# Fitting a minibinder to the helical face of a Geotalea hemerythrin

This site on a hemerythrin family protein from Geotalea posed a problem of mixed chemistry. Its helices presented carboxylates and small hydroxyl groups, which are costly to strip of water, right beside tyrosine rings and an aliphatic patch.

Target sequence: MQLVKWDNTLTLGVEPFDDHHKHLVCLLNETYDLFIAGEKPSSLEEVIDELIDYATYHFSSEELWMVKLNYPKQEEHKKQHEEFSSRVVNFQRDLIQKGSTSTLEVLSFLQRWLVEHIKHSDGEYSRFIHNG

The starting minibinder, 88 residues long: MEEELREYLELFRKARRTFKDAGDKKGVELADDIIDEAYELLREVRESGSKKDLEYAPVFLKFAYEEIKRALRRLRRRIRRERRRRRQ

Predicted starting complex, target first:
């Protein structure tokens, strides 16, 4: 079962970031499958931690790429990544204290944020690189 | 920035030792690549301190730290799996 189905609207044509985005979607769908299967909170916490770790790695990779290219909106883009990071610290704490009650809220946030970020903000740098 | 690069180099060298002691060849290779670039960047910052180098260095260190952290996390999961198999 897929919380997010990969399709061409998520494809930017920029490697390695298309691969990173596919992996993030894979981790998100895995977490959802474990949640629906009734897996215990510690198993869900582990996969969510992996998702957040991979997202943070992916963001750092984008930021390095943007500084190398002198991308004009790099500071604006980094600020979005920082906002994500601030939000997920709170989510990790909540999962420890509230368990499965907060898991769906975390998954819903991650799904919406990642999909919108990929489509809009990452789409902007894709258009920049293809037009420049 | 020079002091920050030196602090991260210490971190990366400790990570390299952890990978080596655990027989994680890919981790050693990753750490070596990062350490080499960090030393090259340290030299460039000391020699010129150009605006480009000073903008690039913190972003590189963040990326390198995230790469090392992920590799160490992967190693720790492998060690835990090995411990569970030995108890069974």

All structures and binding outcomes here were computed, and none was measured at the bench. Each mutant was made from the template, meaning the best design up to that point. Mutations always refer to the binder, and target residues are labelled as such.

## Along the face of helix 3

According to the prediction, F63I, K69L, R73Y and R77P together made the binder worse at holding the target. F63 had rested against target Y57, S60, S61 and L64, and R73 had formed a salt bridge with target D53. The mutant could not be placed reliably. Losing the ring, losing the charge pair and putting proline in a helix were all plausible causes.

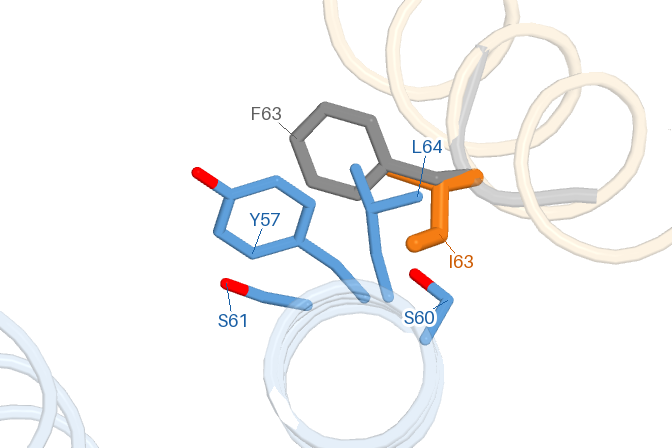
F63I overlaid on the template's pose near target Y57, S60, S61 and L64, with the old side chain gray, the new one orange and target residues blue. Only one of the repeated predictions is pictured each time, with dashes for its possible hydrogen bonds; the text counts only contacts that most of the models share.

For the E66L mutant, the modelled strength of binding persisted. Glutamate had touched target T56, and leucine reached target Y57 as well. That extra nonpolar contact apparently added little, and E66 stayed.

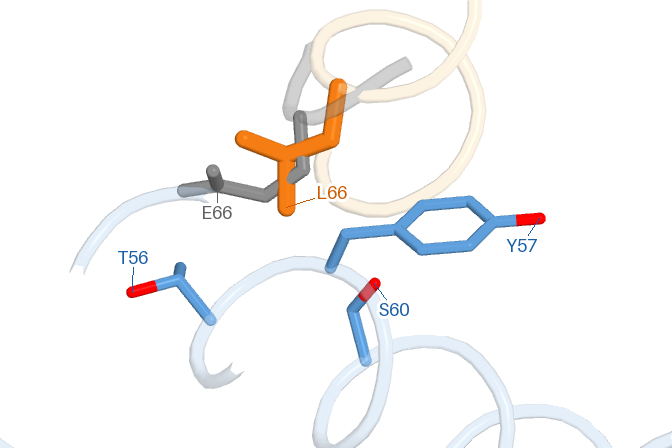
E66L beside target T56, Y57 and S60.

Predicted affinity following E55K, V59A, K62E and F63L turned out lower, with no dependable binding geometry. K62 had paired with target E63, so reversing its charge may have caused repulsion. The side chains at 59 and 63, both lying against target L64, also became smaller, which left the blame uncertain.

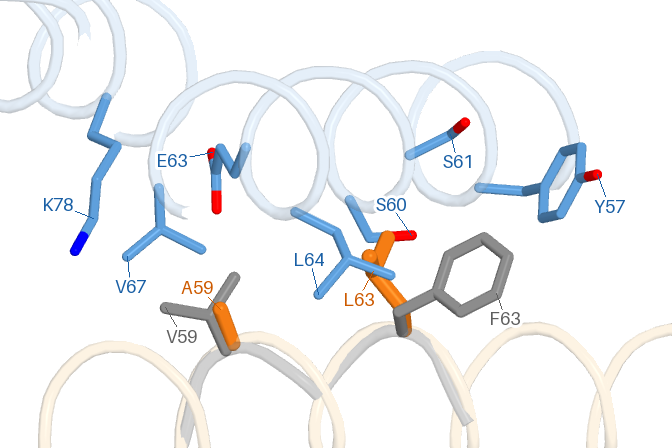
F63L and V59A overlaid on the template's pose, with target Y57, S60, S61, E63, L64, V67 and K78.

K52R left the binder no better or worse at holding the target in the prediction, and was not kept. Lysine had grazed target N70, while arginine brushed target V67, K68 and N70, probably too lightly to matter.

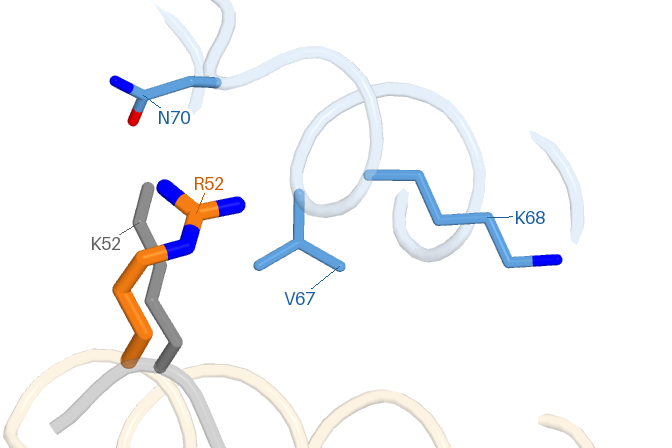
K52R near target V67, K68 and N70.

For the mutant with K52M, E55I, V59D and E66K, computed binding weakened. V59 had sat against target E63, L64 and V67, where an aspartate would face a like charge and two greasy side chains. That was only a suspicion, given the accompanying mutations and the lack of a trustworthy pose.

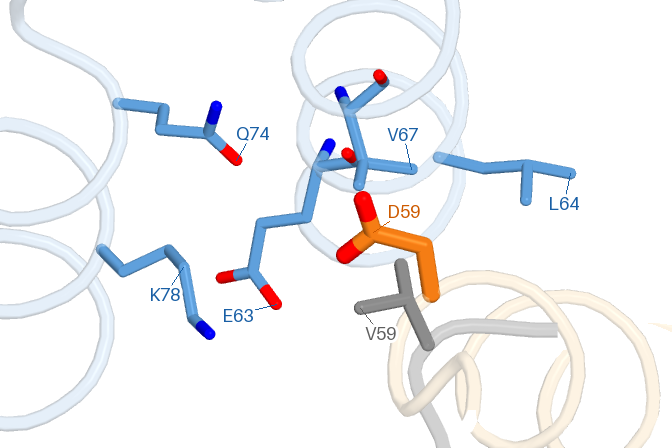
V59D overlaid on the template's pose, with target E63, L64, V67, Q74 and K78.

Expected affinity following V59A and E67Y came out about the same, so the template stood. A59 kept only target L64, while Y67 extended from target Y57 to D53 and Y54. The binder shifted, pairing its K26 with target E30 and E50 and bringing its L30 onto target H23. Meanwhile K62 lost its salt bridge to target E63, F63 left target S61, and R70 left target Y57. Gains and losses may have cancelled.

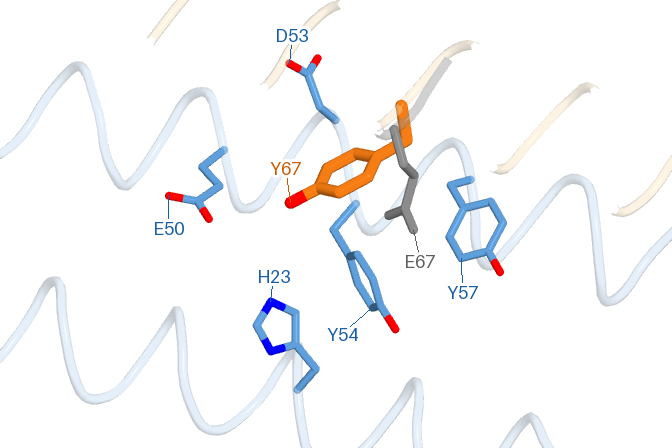
E67Y with target H23, E50, D53, Y54 and Y57, the template overlaid on the mutant's pose.

According to the prediction, F63A with R73S loosened the binder's hold. The pair removed both the ring lying across target Y57 and L64 and the charge facing target D53, and no convincing pose remained. Either loss could have been responsible.

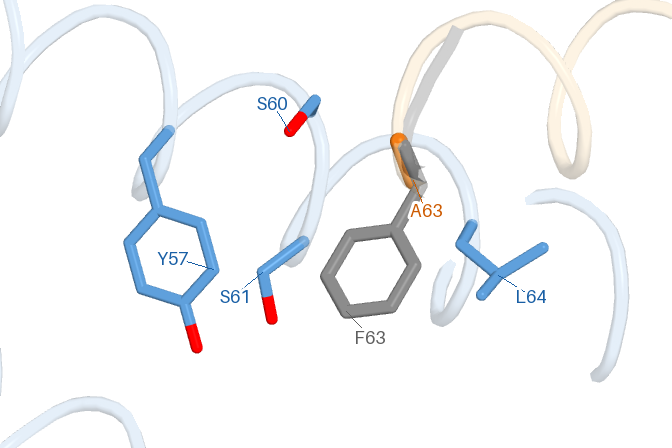
F63A overlaid on the template's pose, with target Y57, S60, S61 and L64.

For the Y56E mutant, the modelled strength of binding shrank. Tyrosine had covered target L64, V67 and K68, whereas the mutant had no well-defined placement. Since this mutation came alone, it suggested that a large packing surface mattered more here than a possible charge pair with target K68.

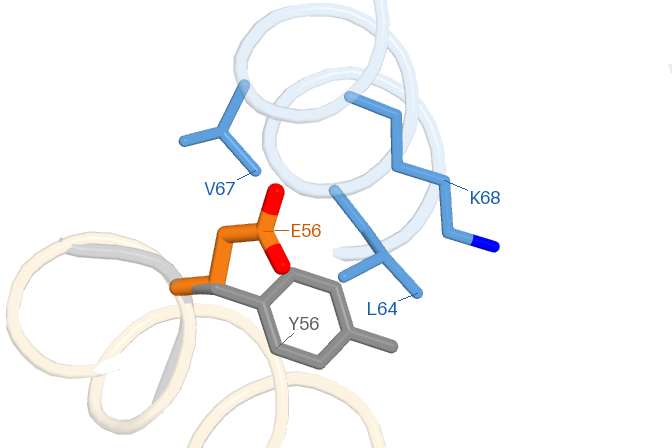
Y56E overlaid on the template's pose, with target L64, V67 and K68.

Predicted affinity following K52F, F60G, F63Y and E66T turned out lower. K52 and F60 had only skimmed the target, while F63 and E66 had lain against it. Glycine may have destabilized the helix, but the mutant's pose was too uncertain for contacts to explain the result.

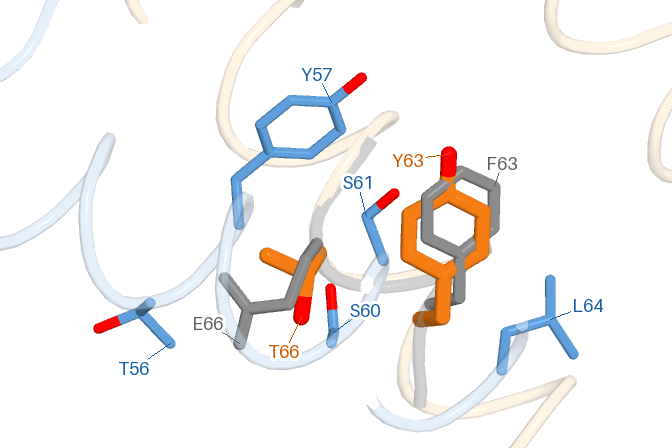
F63Y and E66T overlaid on the template's pose, with target T56, Y57, S60, S61 and L64.

## The middle of the interface and helix 2

According to the prediction, E55Q with R70Y made the binder far better at holding the target, and this mutant became the template. R70 had leaned on target Y54 and Y57. Y70 instead lay against target E50, D53 and Y54 and hydrogen bonded to E50. Nearby, E66 gained a hydrogen bond to target T56, and R73 reached target E50.

Tyrosine plausibly suited this spot by offering a ring to an aromatic neighbour and a hydroxyl to a polar one. Q55 made no lasting contact, so R70Y was the likelier contributor, although it was never tested alone.

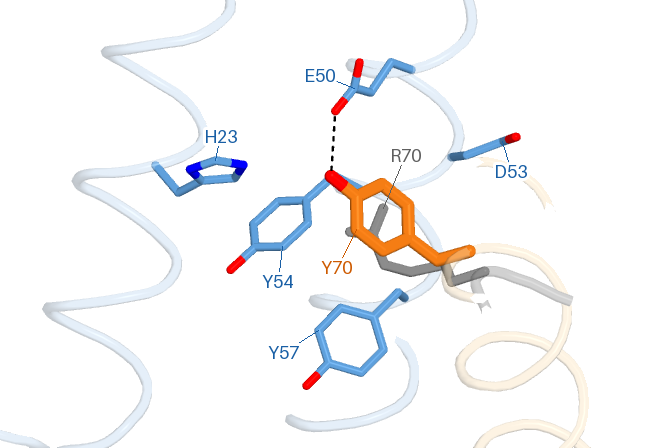
R70Y among target H23, E50, D53, Y54 and Y57.

For the D36R mutant, computed binding held steady, and D36 was retained. Neither side chain at this helix 2 position made sustained contact with the target.

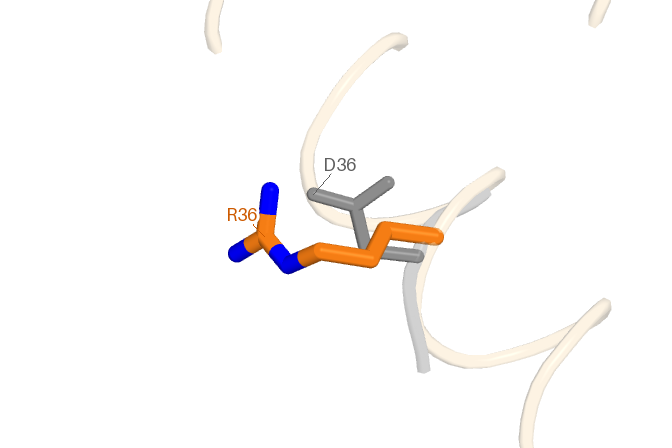
D36R, with no target residue close enough to draw.

Modelled affinity following E66N turned out higher, and the mutation joined the template. Glutamate had touched target T56, Y57 and S60 and hydrogen bonded to T56. Asparagine stayed against target T56 and Y57 while hydrogen bonding to the T56 backbone and to S60. A short, neutral amide can both donate and accept hydrogen bonds, which may explain why it helped where leucine, on the earlier template, had not.

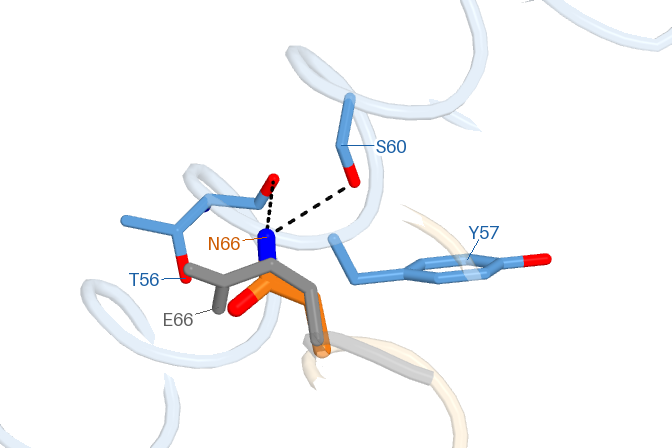
E66N beside target T56, Y57 and S60.

K52R, V59A, F63Y and E67Y together improved the binder's predicted hold, and all four were carried forward. R52 had no stable partner, and A59 gave up target E63 and V67 while keeping L64. Y63 touched the same residues as phenylalanine had, Y67 stayed on target Y57, and Y70 lost its hydrogen bond to target E50.

These contacts did not explain the gain. K52R and the V59A and E67Y pair had been neutral earlier, and F63Y had appeared in a mutant that fared worse, so the surrounding sequence may have mattered.

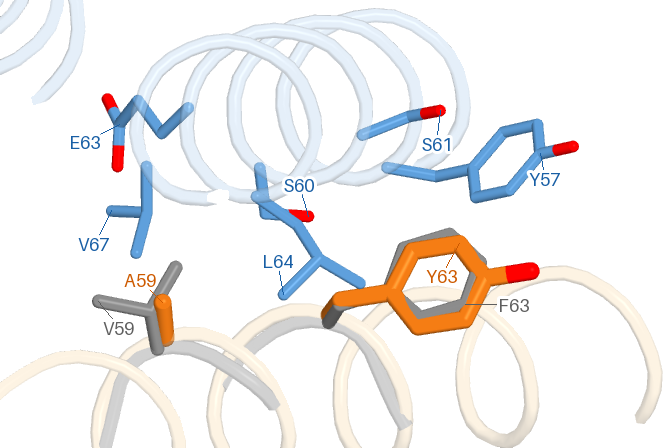
F63Y and V59A with target Y57, S60, S61, E63, L64 and V67.

## The target's hydroxyls and acidic patch

For the N66Q and R73K mutant, the expected strength of binding fell. Glutamine, one methylene longer, still touched target T56, Y57 and S60 but lacked asparagine's hydrogen bonds. R73 had formed salt bridges with target D49 and D53, whereas lysine kept only D53. K69 also stopped resting on target D53, and R77 lost its salt bridge to target E30 while settling against E50. Both mutations looked conservative, but amide reach and arginine's broad charged group may each have counted.

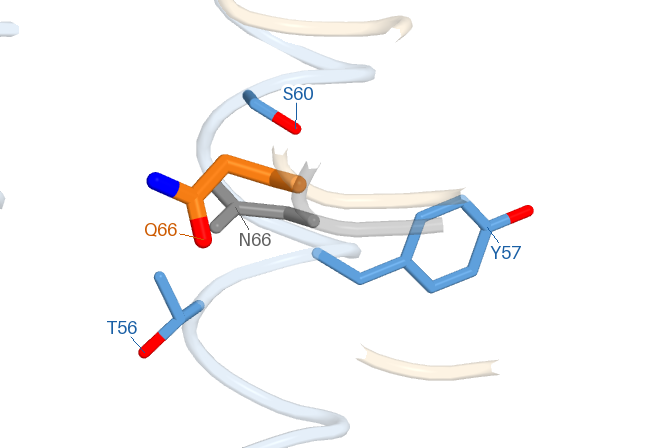
N66Q beside target T56, Y57 and S60.

Predicted affinity following N66D, K69L, Y70N and R84L turned out far lower. The binder adopted a different pose, in which D66, L69 and L84 had no consistent partners. The hydrogen bonds of N66 and the salt bridge from K69 to target D53 were gone. Y70 had hydrogen bonded to target H23 and covered target E50, D53 and Y54, but N70 only hydrogen bonded to D53. Adding an acid and removing two positive charges near an acidic surface probably compounded the loss of the ring.

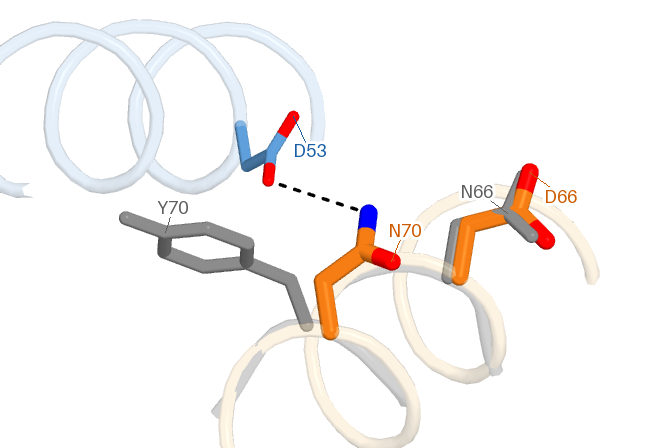
Y70N and N66D with target D53, the template overlaid on the mutant's pose.

## Helices 1 and 2

According to the prediction, T18S made the binder no better or worse at holding the target, and it was not adopted. Neither threonine nor serine engaged the target steadily from this helix 1 position.

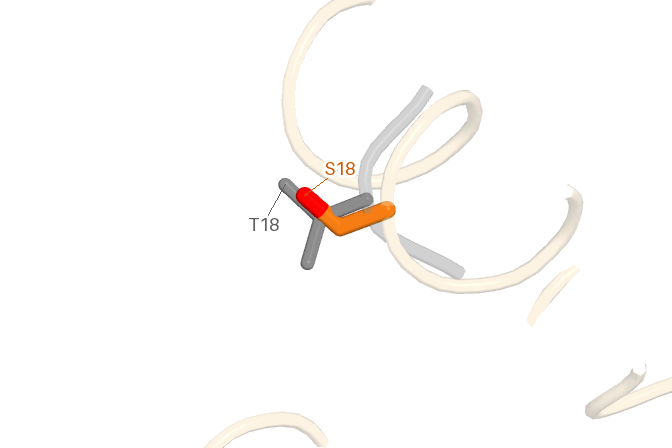
T18S, with no target residue near enough to show.

For D36R, now made on the updated template, the computed strength of binding persisted. Position 36 again lacked a regular target contact, and the template was unchanged.

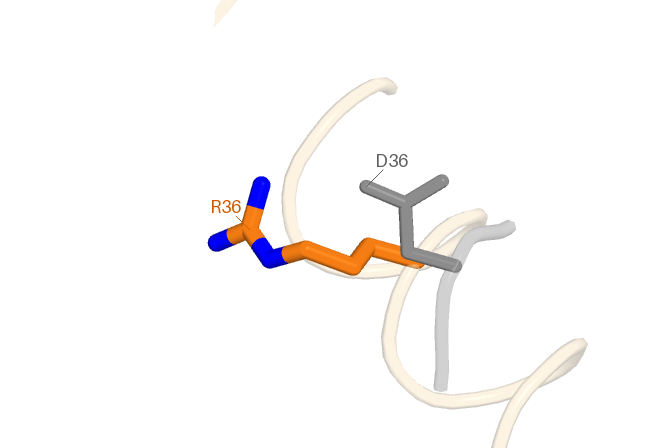
D36R, with no target residue within drawing range.

## What this target wants from a binder

The best design carried K52R, E55Q, V59A, F63Y, E66N, E67Y and R70Y. It was predicted to bind far better than the starting design, with a confidently modelled interface.

Its sequence: MEEELREYLELFRKARRTFKDAGDKKGVELADDIIDEAYELLREVRESGSKRDLQYAPAFLKYAYNYIKYALRRLRRRIRRERRRRRQ

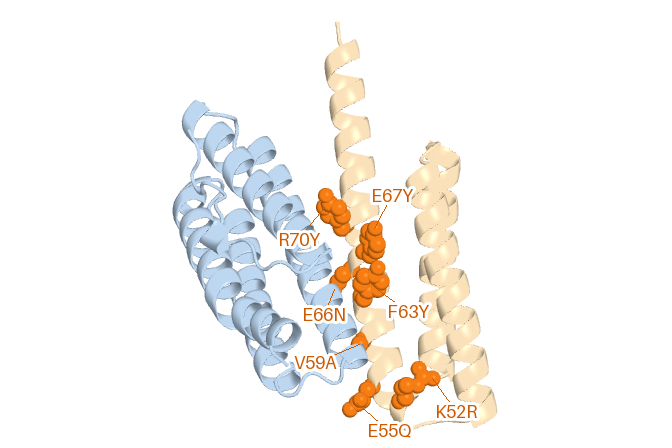
The whole final complex, with the target pale blue, the binder pale orange and side chains that differ from the start as orange spheres.

The predictions favored a single helix, helix 3, whose chemistry changed along its length to match the target. At one end, Y56 covered target L64 and K68, alanine sufficed at 59, and K62 paired with target E63. In the middle they favored aromatic rings: Y63 across target Y57, S60, S61 and L64, Y67 on target Y57, and Y70 against target Y54 with a hydrogen bond to H23. Among those rings, the short amide of N66 suited target T56 and S60. At the other end, positive side chains met the acidic patch, with K69 on target D53, R73 on target D49 and D53, R74 on target E50, R77 on target E30 and E50, and R80 on target E46.

The predictions disfavored glutamate in place of Y56. The other warnings came from combined mutations and were therefore less certain: acids at 59 or 62, aspartate or glutamine at 66, loss of the ring at 63 or 70, loss of K69 or R73, and proline or glycine within the binding helix.